Scientist: The target is the type IV pilus biogenesis and stability protein PilW: MTRCPRSPGLTQAPAVAVLLGTLWLAGCASQAGPFNGGEENPGDAYTQLGIAYLERGNLQRAMSSLDRALQMAPDDAEALQAMAMVYQRQGESELADETFRRALDADTDFTRARNNYAAFLYDRGRIREACDQLEQATRDTQYANRAQLFANLGQCQRELGDLDAARASLTRAQAIDPRSARSYFTLAELEHAQGNHARARNQLEGFMRLAGTSPAALLLARDIARAEGDQAAAAFYTEQLDAANGAP

The starting binder is a nanobody, numbered sequentially along its chain: DVQLVESGGGLVHPGGSLRLSCAASGRTSGINATGWFRQAPGKDREFVAAIERIGGVTYYADSVQGRFTISRDNDKNSVYLQMNSLKPEDTAVYYCAAFRSPFTVYYAESADYWGRGTQVTVSS

A model of the two together, with the target as the first chain:
Amino acid sequence: MTRCPRSPGLTQAPAVAVLLGTLWLAGCASQAGPFNGGEENPGDAYTQLGIAYLERGNLQRAMSSLDRALQMAPDDAEALQAMAMVYQRQGESELADETFRRALDADTDFTRARNNYAAFLYDRGRIREACDQLEQATRDTQYANRAQLFANLGQCQRELGDLDAARASLTRAQAIDPRSARSYFTLAELEHAQGNHARARNQLEGFMRLAGTSPAALLLARDIARAEGDQAAAAFYTEQLDAANGAP
Amino acid sequence: DVQLVESGGGLVHPGGSLRLSCAASGRTSGINATGWFRQAPGKDREFVAAIERIGGVTYYADSVQGRFTISRDNDKNSVYLQMNSLKPEDTAVYYCAAFRSPFTVYYAESADYWGRGTQVTVSS
């Protein structure tokens, strides 16, 4: 839903003469009127329709619409990315992989598709490839959720075992957006695993201020307190965990 | 497969509160994040909040940060959205969404499963 939705209410102009079917789009027609040289290809309407079906979980209609879009514009990166998502949900992993790569070949600066491809790769256990895609995605300095790209990269690098890179990526996410809760939690885990318990505690406190005290956060807080030899804090977090779980 | 059922929507005055629920059933083991999107008439679906299954890491849109709280009850396979200090601009249909990966929780097109939605109306 990244485009002007079809507007049943917005196509009505007040005080305009009675409109027939073609005039029902008058308001949207001024938005969807003649295409200029900077506008999208002729298959754009089919691409938008396919994405809308994908968002509603109607894979068959999404595929049909995107097939028509790709018949009109075989290298439309947005249509290719959406078709890859359809293949991914159908479990067609080889087709999804090929179609993601076609989308990124057609538009090497398509950061959202690159992040989606990284998520696909990560889910399939292709961690190094996922990290490579995320590293490229983080270079887009104009991407609105760039902090999240760095947080995803740090998570990926941690899974790969590249802990120095993971720390750098998570720290960068925090610098871009201090409200990135994922970065605090993952960095707390990483620092704790590396024996930096005071830094782990500081990061976890930051997480809990942003996101509250989940069972996972309480478990990590207890483990950090134990590692620091703070028996009072460890006992406190143990009691909080027991209360949360309802254990007798 | 996976089914998501929302509840808890309704009509409320500005400044009021509502609590939305999303109950998941079916093969939920592959779901690693659950969240909420909303759609006002004539607008695109927009991200509201999400929570990861493991670790309980939360995500919020800037427009709701500090007012909305997402939480998870693993025993009930349910995710909740506590909405406080509601404003007329929060009026929308709220949809529960489930994701195989937390990398993409901001993007409606990346959701693997959707609920049918529940209406929230904040009258001025």

How does it sit?

Colleague: The structures here are computed rather than measured, and every effect on binding is a judgment drawn from how a model rates the interface. The binder lies against a mostly helical surface. In CDR2, Glu52 forms a salt bridge with target Arg182, and Val57 rests on target Arg182, Phe185 and Phe207. In CDR3, Phe103 nestles among target Ala119, Tyr122 and Leu134, its backbone hydrogen-bonded to target Asn115 and Asn152, while Glu109 pairs with target Arg112.

Scientist: Taking that design as the reference, what does Val57Ile do?

Colleague: It is predicted to stabilize the complex, so this variant becomes the reference. Isoleucine keeps valine's contacts with target Arg182, Phe185 and Phe207 and also reaches Ala181. The extra carbon probably fills this largely nonpolar patch more completely.

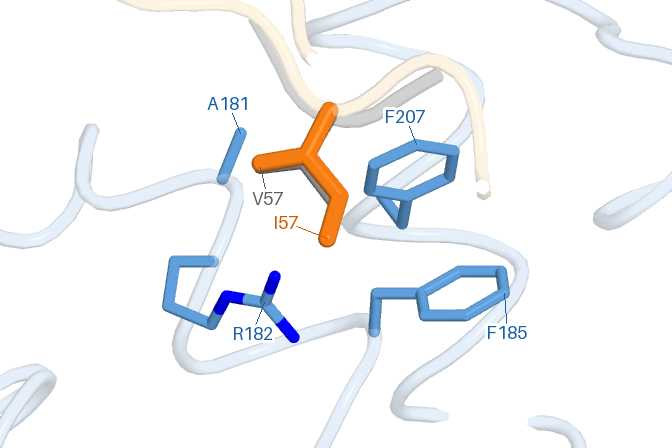
Val57Ile beside target Ala181, Arg182, Phe185 and Phe207, with the old side chain gray, the new one orange and target residues blue. Throughout, dashed lines are the polar contacts of just the one model drawn; only those that persist from model to model count as bonds in the text.

Scientist: And Thr58Ile, next door?

Colleague: Predicted binding is much weaker, and the reference stands. Both side chains lie against target Ala211, so the contacts don't explain the drop.

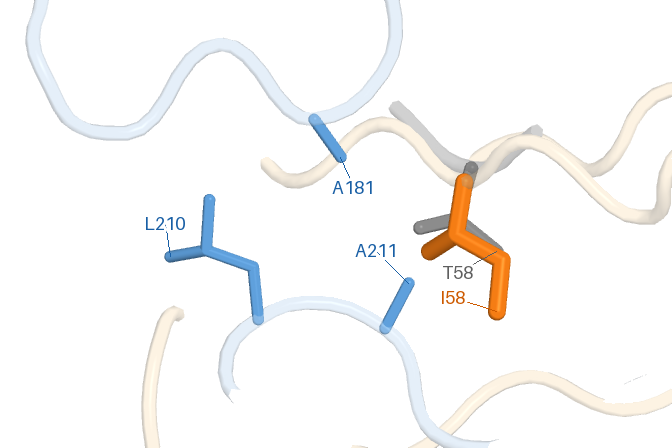
Thr58Ile with target Ala181, Leu210 and Ala211.

Scientist: What about Gly55Leu with Tyr107Asp?

Colleague: The pair comes out ahead in the prediction, and both edits carry forward. Gly55 offered a backbone hydrogen bond to target Ser214; leucine instead covers the target's Phe185 and Phe207 rings, taking over Phe185 from the binder's Ile57. Asp107 trades tyrosine's hydrogen bond with target Tyr143 for a salt bridge to Arg112 and a hydrogen bond to Asn116. Each suits its surroundings, one greasy and one polar, but the credit can't be divided.

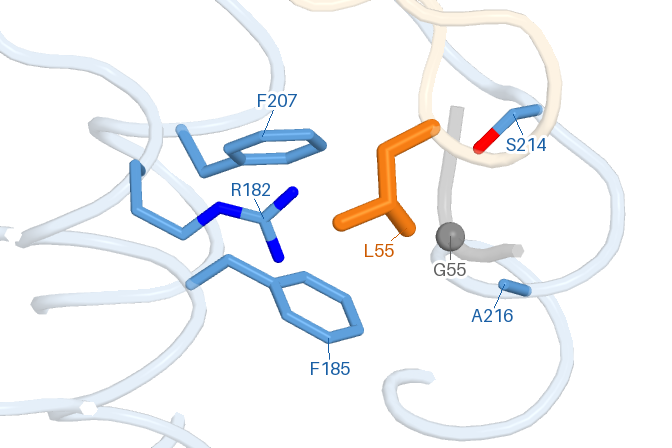
Gly55Leu among target Arg182, Phe185, Phe207, Ser214 and Ala216.

Scientist: How do Leu55Ile and Ser101Lys fare?

Colleague: They are predicted to destabilize the complex greatly, so neither is kept. Ile55 holds target Phe185 but loses Phe207, and Lys101 finds no lasting partner where serine grazed target Ala119. The binder also shifts. Isoleucine's branch near the backbone may fit poorly, though the lysine could equally be responsible.

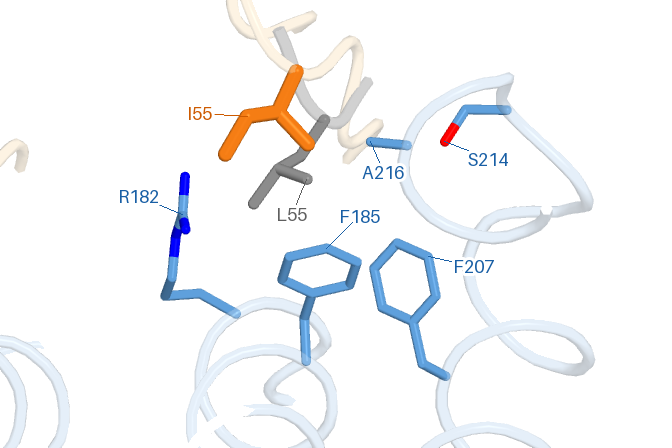
Leu55Ile with target Arg182, Phe185, Phe207, Ser214 and Ala216.

Scientist: And Ser101Ile alone?

Colleague: The modelled interaction gets weaker, leaving the reference in place. Isoleucine reaches target Gln88, Ala119 and Asp123, far more than serine did, but the binder's Thr104 and Tyr106 come away from target Asn116 and Asn145. Bulk here may displace the rest of the loop.

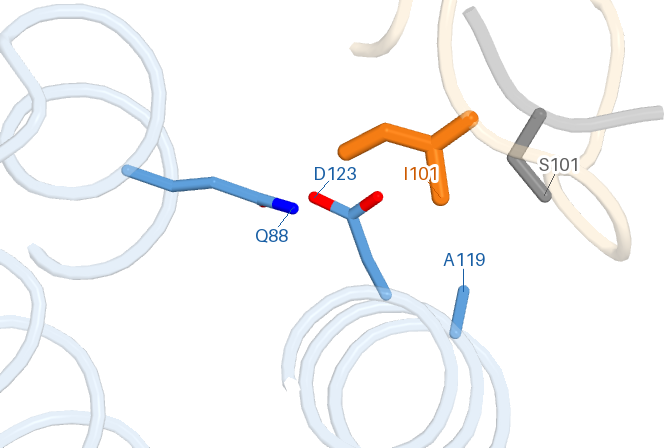
Ser101Ile near target Gln88, Ala119 and Asp123.

Scientist: What happens with Gly56Ile and Ser110Trp?

Colleague: That variant falls far behind in the prediction and is dropped. Both original residues only brushed the target. Now Ile56 meets target Ser214 and Trp110 leans on target Met85, but the binder moves and its Phe103 loses the backbone hydrogen bond to target Asn152. One or both sites may lack room for a large side chain.

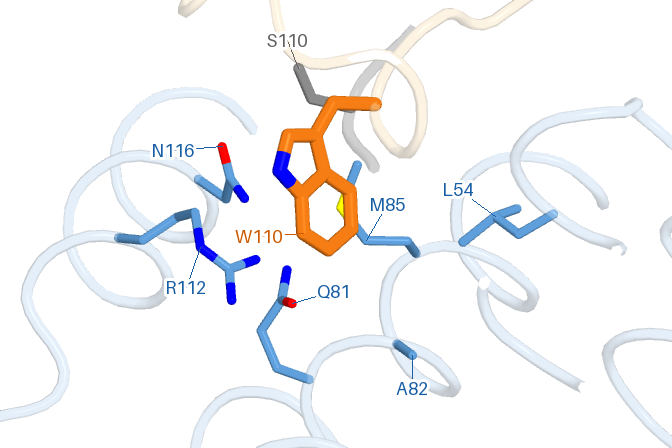
Ser110Trp amid target Leu54, Gln81, Ala82, Met85, Arg112 and Asn116.

Scientist: Does Tyr59His change anything?

Colleague: Predicted binding is about the same, so the reference keeps tyrosine. Either ring only skims target Gln148, which suggests that little depends on this contact.

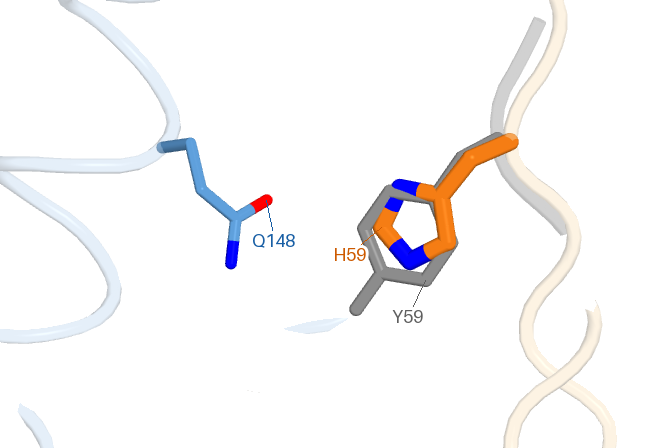
Tyr59His beside target Gln148.

Scientist: What about Phe103Arg?

Colleague: The modelled interaction gets far weaker, and the edit is discarded. Phenylalanine sat against target Ala119, Tyr122 and Asn152, whereas the arginine variant cannot be placed reliably at all. Burying a charge in a pocket lined partly by nonpolar residues is probably too costly.

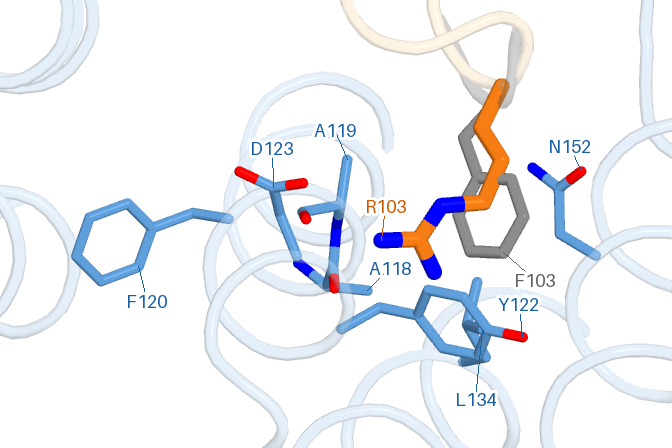
Phe103Arg, with the variant laid onto the earlier design's pose, near target Ala118, Ala119, Tyr122, Leu134 and Asn152.

Scientist: Suppose Leu55Ser, Ile57Leu, Pro102Ser and Tyr106Gln come together?

Colleague: Predicted binding is much weaker, and none is retained. Ser55 gives up target Phe185 and Phe207; Leu57 contacts both but leaves Ala181 and Arg182. Ser102 gains a hydrogen bond to target Arg182, while Gln106 loses tyrosine's packing against target Asn145 and Gln148. The binder repositions, and its Asp107 stops bonding to target Asn116. Reduced nonpolar packing is a plausible cause, but no single edit can be blamed.

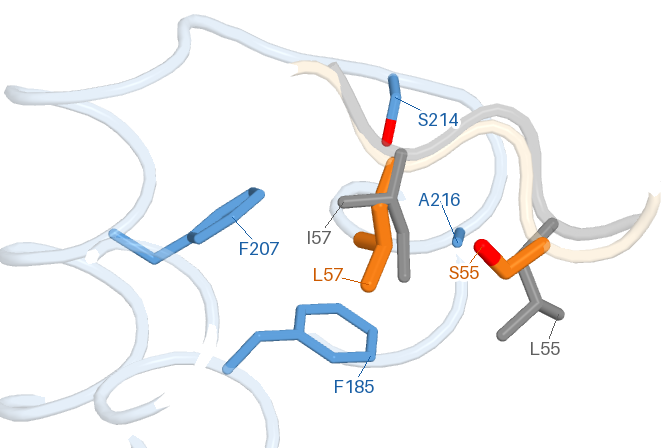
Ile57Leu and Leu55Ser, with the old binder laid onto the new pose, beside target Phe185, Phe207, Ser214 and Ala216.

Scientist: How about Phe103Trp, Thr104Val, Val105Ile and Ser110Ala?

Colleague: Together they are predicted to stabilize the complex, giving a new reference. Trp103 preserves phenylalanine's backbone bonds and packing, extends to target Ala118, Leu134, Gln155 and Cys156, and adds a hydrogen bond to Gln155. Val104 rests on target Asn116 as threonine did, position 105 still has no consistent contact, and Ala110 stays at the fringe. The larger ring, with its hydrogen-bond donor, is the likeliest contributor, though it isn't tested alone.

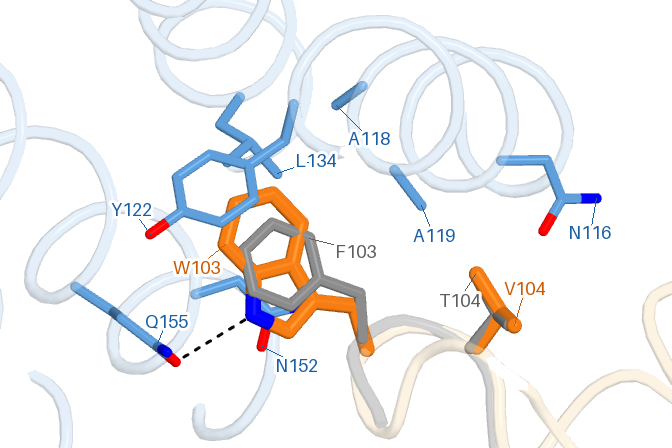
Phe103Trp and Thr104Val with target Asn116, Ala118, Ala119, Tyr122, Leu134, Asn152 and Gln155.

Scientist: And Tyr106His?

Colleague: It comes out level in the prediction, so tyrosine stays. Histidine keeps target Asn145 and lets go of Gln148. A smaller polar ring seems adequate against these amide side chains.

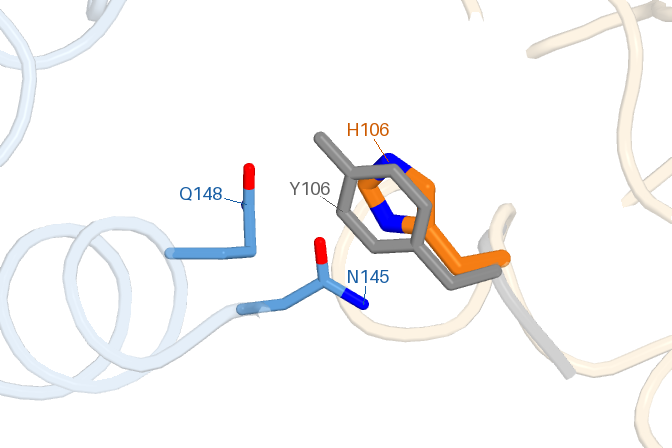
Tyr106His next to target Asn145 and Gln148.

Scientist: What do Glu52Arg and Leu55Phe do?

Colleague: They are predicted to destabilize the complex severely, and the reference holds. No dependable placement emerges, so there are no new contacts to read. Arg52 would put a positive charge where glutamate paired with target Arg182, and Phe55 might crowd the target's Phe185 and Phe207, which leucine fitted. Either could be at fault.

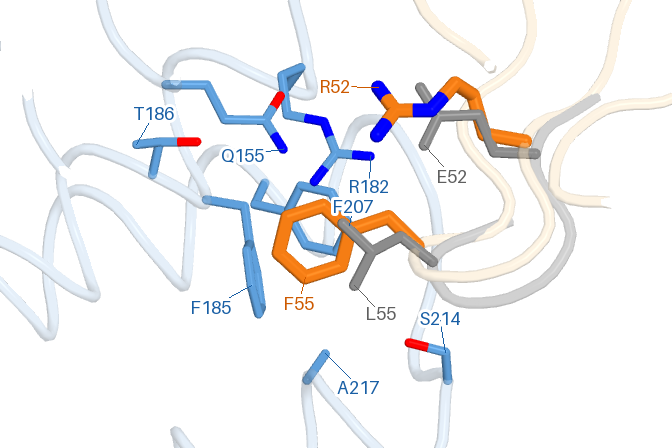
Leu55Phe and Glu52Arg, with the variant laid onto the earlier design's pose, near target Arg182, Phe185 and Phe207.

Scientist: What about Ile54Phe with Arg100Gln?

Colleague: This variant lands far behind in the prediction and is set aside. Ile54 lightly touched target Ser214 and Ala216; Phe54 instead meets target Leu19, near the start of the chain, and the binder sits differently. Its Arg45 loses a salt bridge to target Glu55, and its Trp103 leaves target Cys156. Neither residue at 100 has a stable contact. The new ring may favor a poorer arrangement, but an indirect effect of losing arginine remains possible.

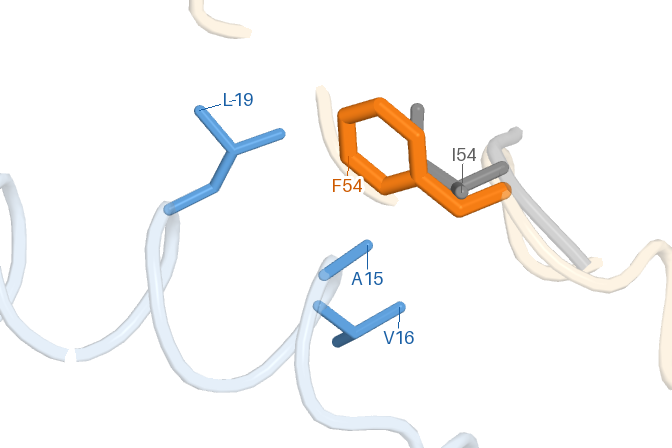
Ile54Phe, with the old binder laid onto the new pose, beside target Ala15, Val16 and Leu19.

Scientist: And Ile54Val with Asp112Glu?

Colleague: The modelled interaction is essentially unchanged, as is the reference. Valine skims the same target residues as isoleucine. Binder residue 112 bonds to target Arg89 through its backbone, which either acid can supply.

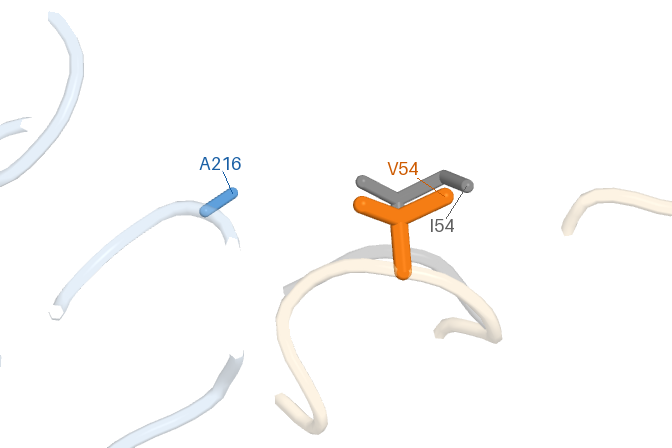
Ile54Val near target Ala216.

Scientist: How do Ile54Glu, Trp103Phe, Asp107Tyr and Glu109Asp fare together?

Colleague: Predicted binding is weaker, so they are not adopted. Phe103 loses target Ala118, Leu134, Cys156 and the hydrogen bond to Gln155. Tyr107 regains target Tyr143 but forfeits the Arg112 salt bridge and Asn116 hydrogen bond. Asp109 keeps its own bridge to target Arg112 but no longer reaches Ile51, and Glu54 remains peripheral. This fits a preference for Trp103 and Asp107 without isolating either.

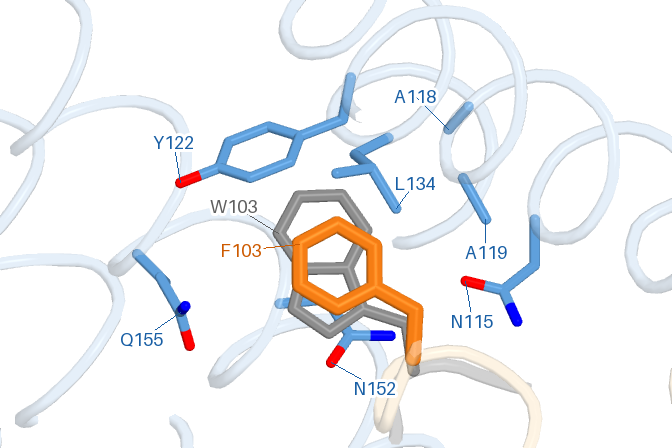
Trp103Phe among target Asn115, Ala118, Ala119, Tyr122, Leu134, Asn152 and Gln155.

Scientist: Which design is best overall?

Colleague: The one carrying Gly55Leu, Val57Ile, Phe103Trp, Thr104Val, Val105Ile, Tyr107Asp and Ser110Ala. It comes out far ahead of the start in the prediction, with a confidently modelled interface. Its sequence is: DVQLVESGGGLVHPGGSLRLSCAASGRTSGINATGWFRQAPGKDREFVAAIERILGITYYADSVQGRFTISRDNDKNSVYLQMNSLKPEDTAVYYCAAFRSPWVIYDAEAADYWGRGTQVTVSS

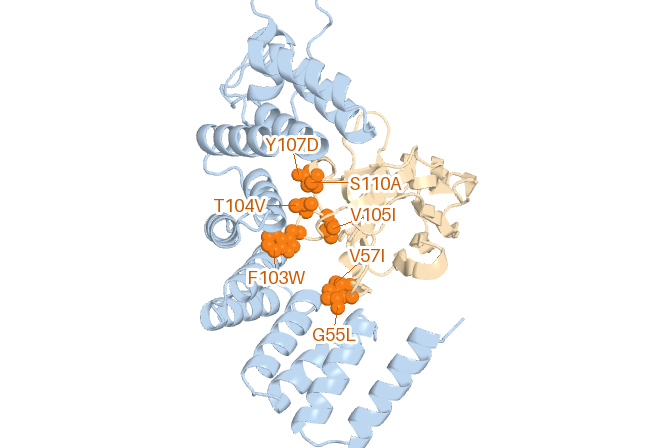
The whole final complex, with the target pale blue, the binder pale orange and side chains that differ from the start as orange spheres.

Scientist: So what does this target want from a binder?

Colleague: The predictions favor a large aromatic at binder position 103, with tryptophan in the best design, filling the pocket around target Tyr122 and Leu134. They favor aliphatic Leu55 and Ile57 over the target's Phe185 and Phe207 patch. They also favor acids facing the target's arginines: Glu52 at Arg182, and Asp107 and Glu109 at Arg112. Binder Arg45 and Trp114 complete the interface at target Glu55, while positions 59 and 106 tolerate histidine.

Avoid arginine at 103 and isoleucine at 58 or 101, each unfavorable alone. Be wary of a positive charge at 52, replacing Leu55, or adding bulk at 54, 56 or 110, although that evidence comes from combined edits. Added contacts seem to help only when they leave the existing anchors in place.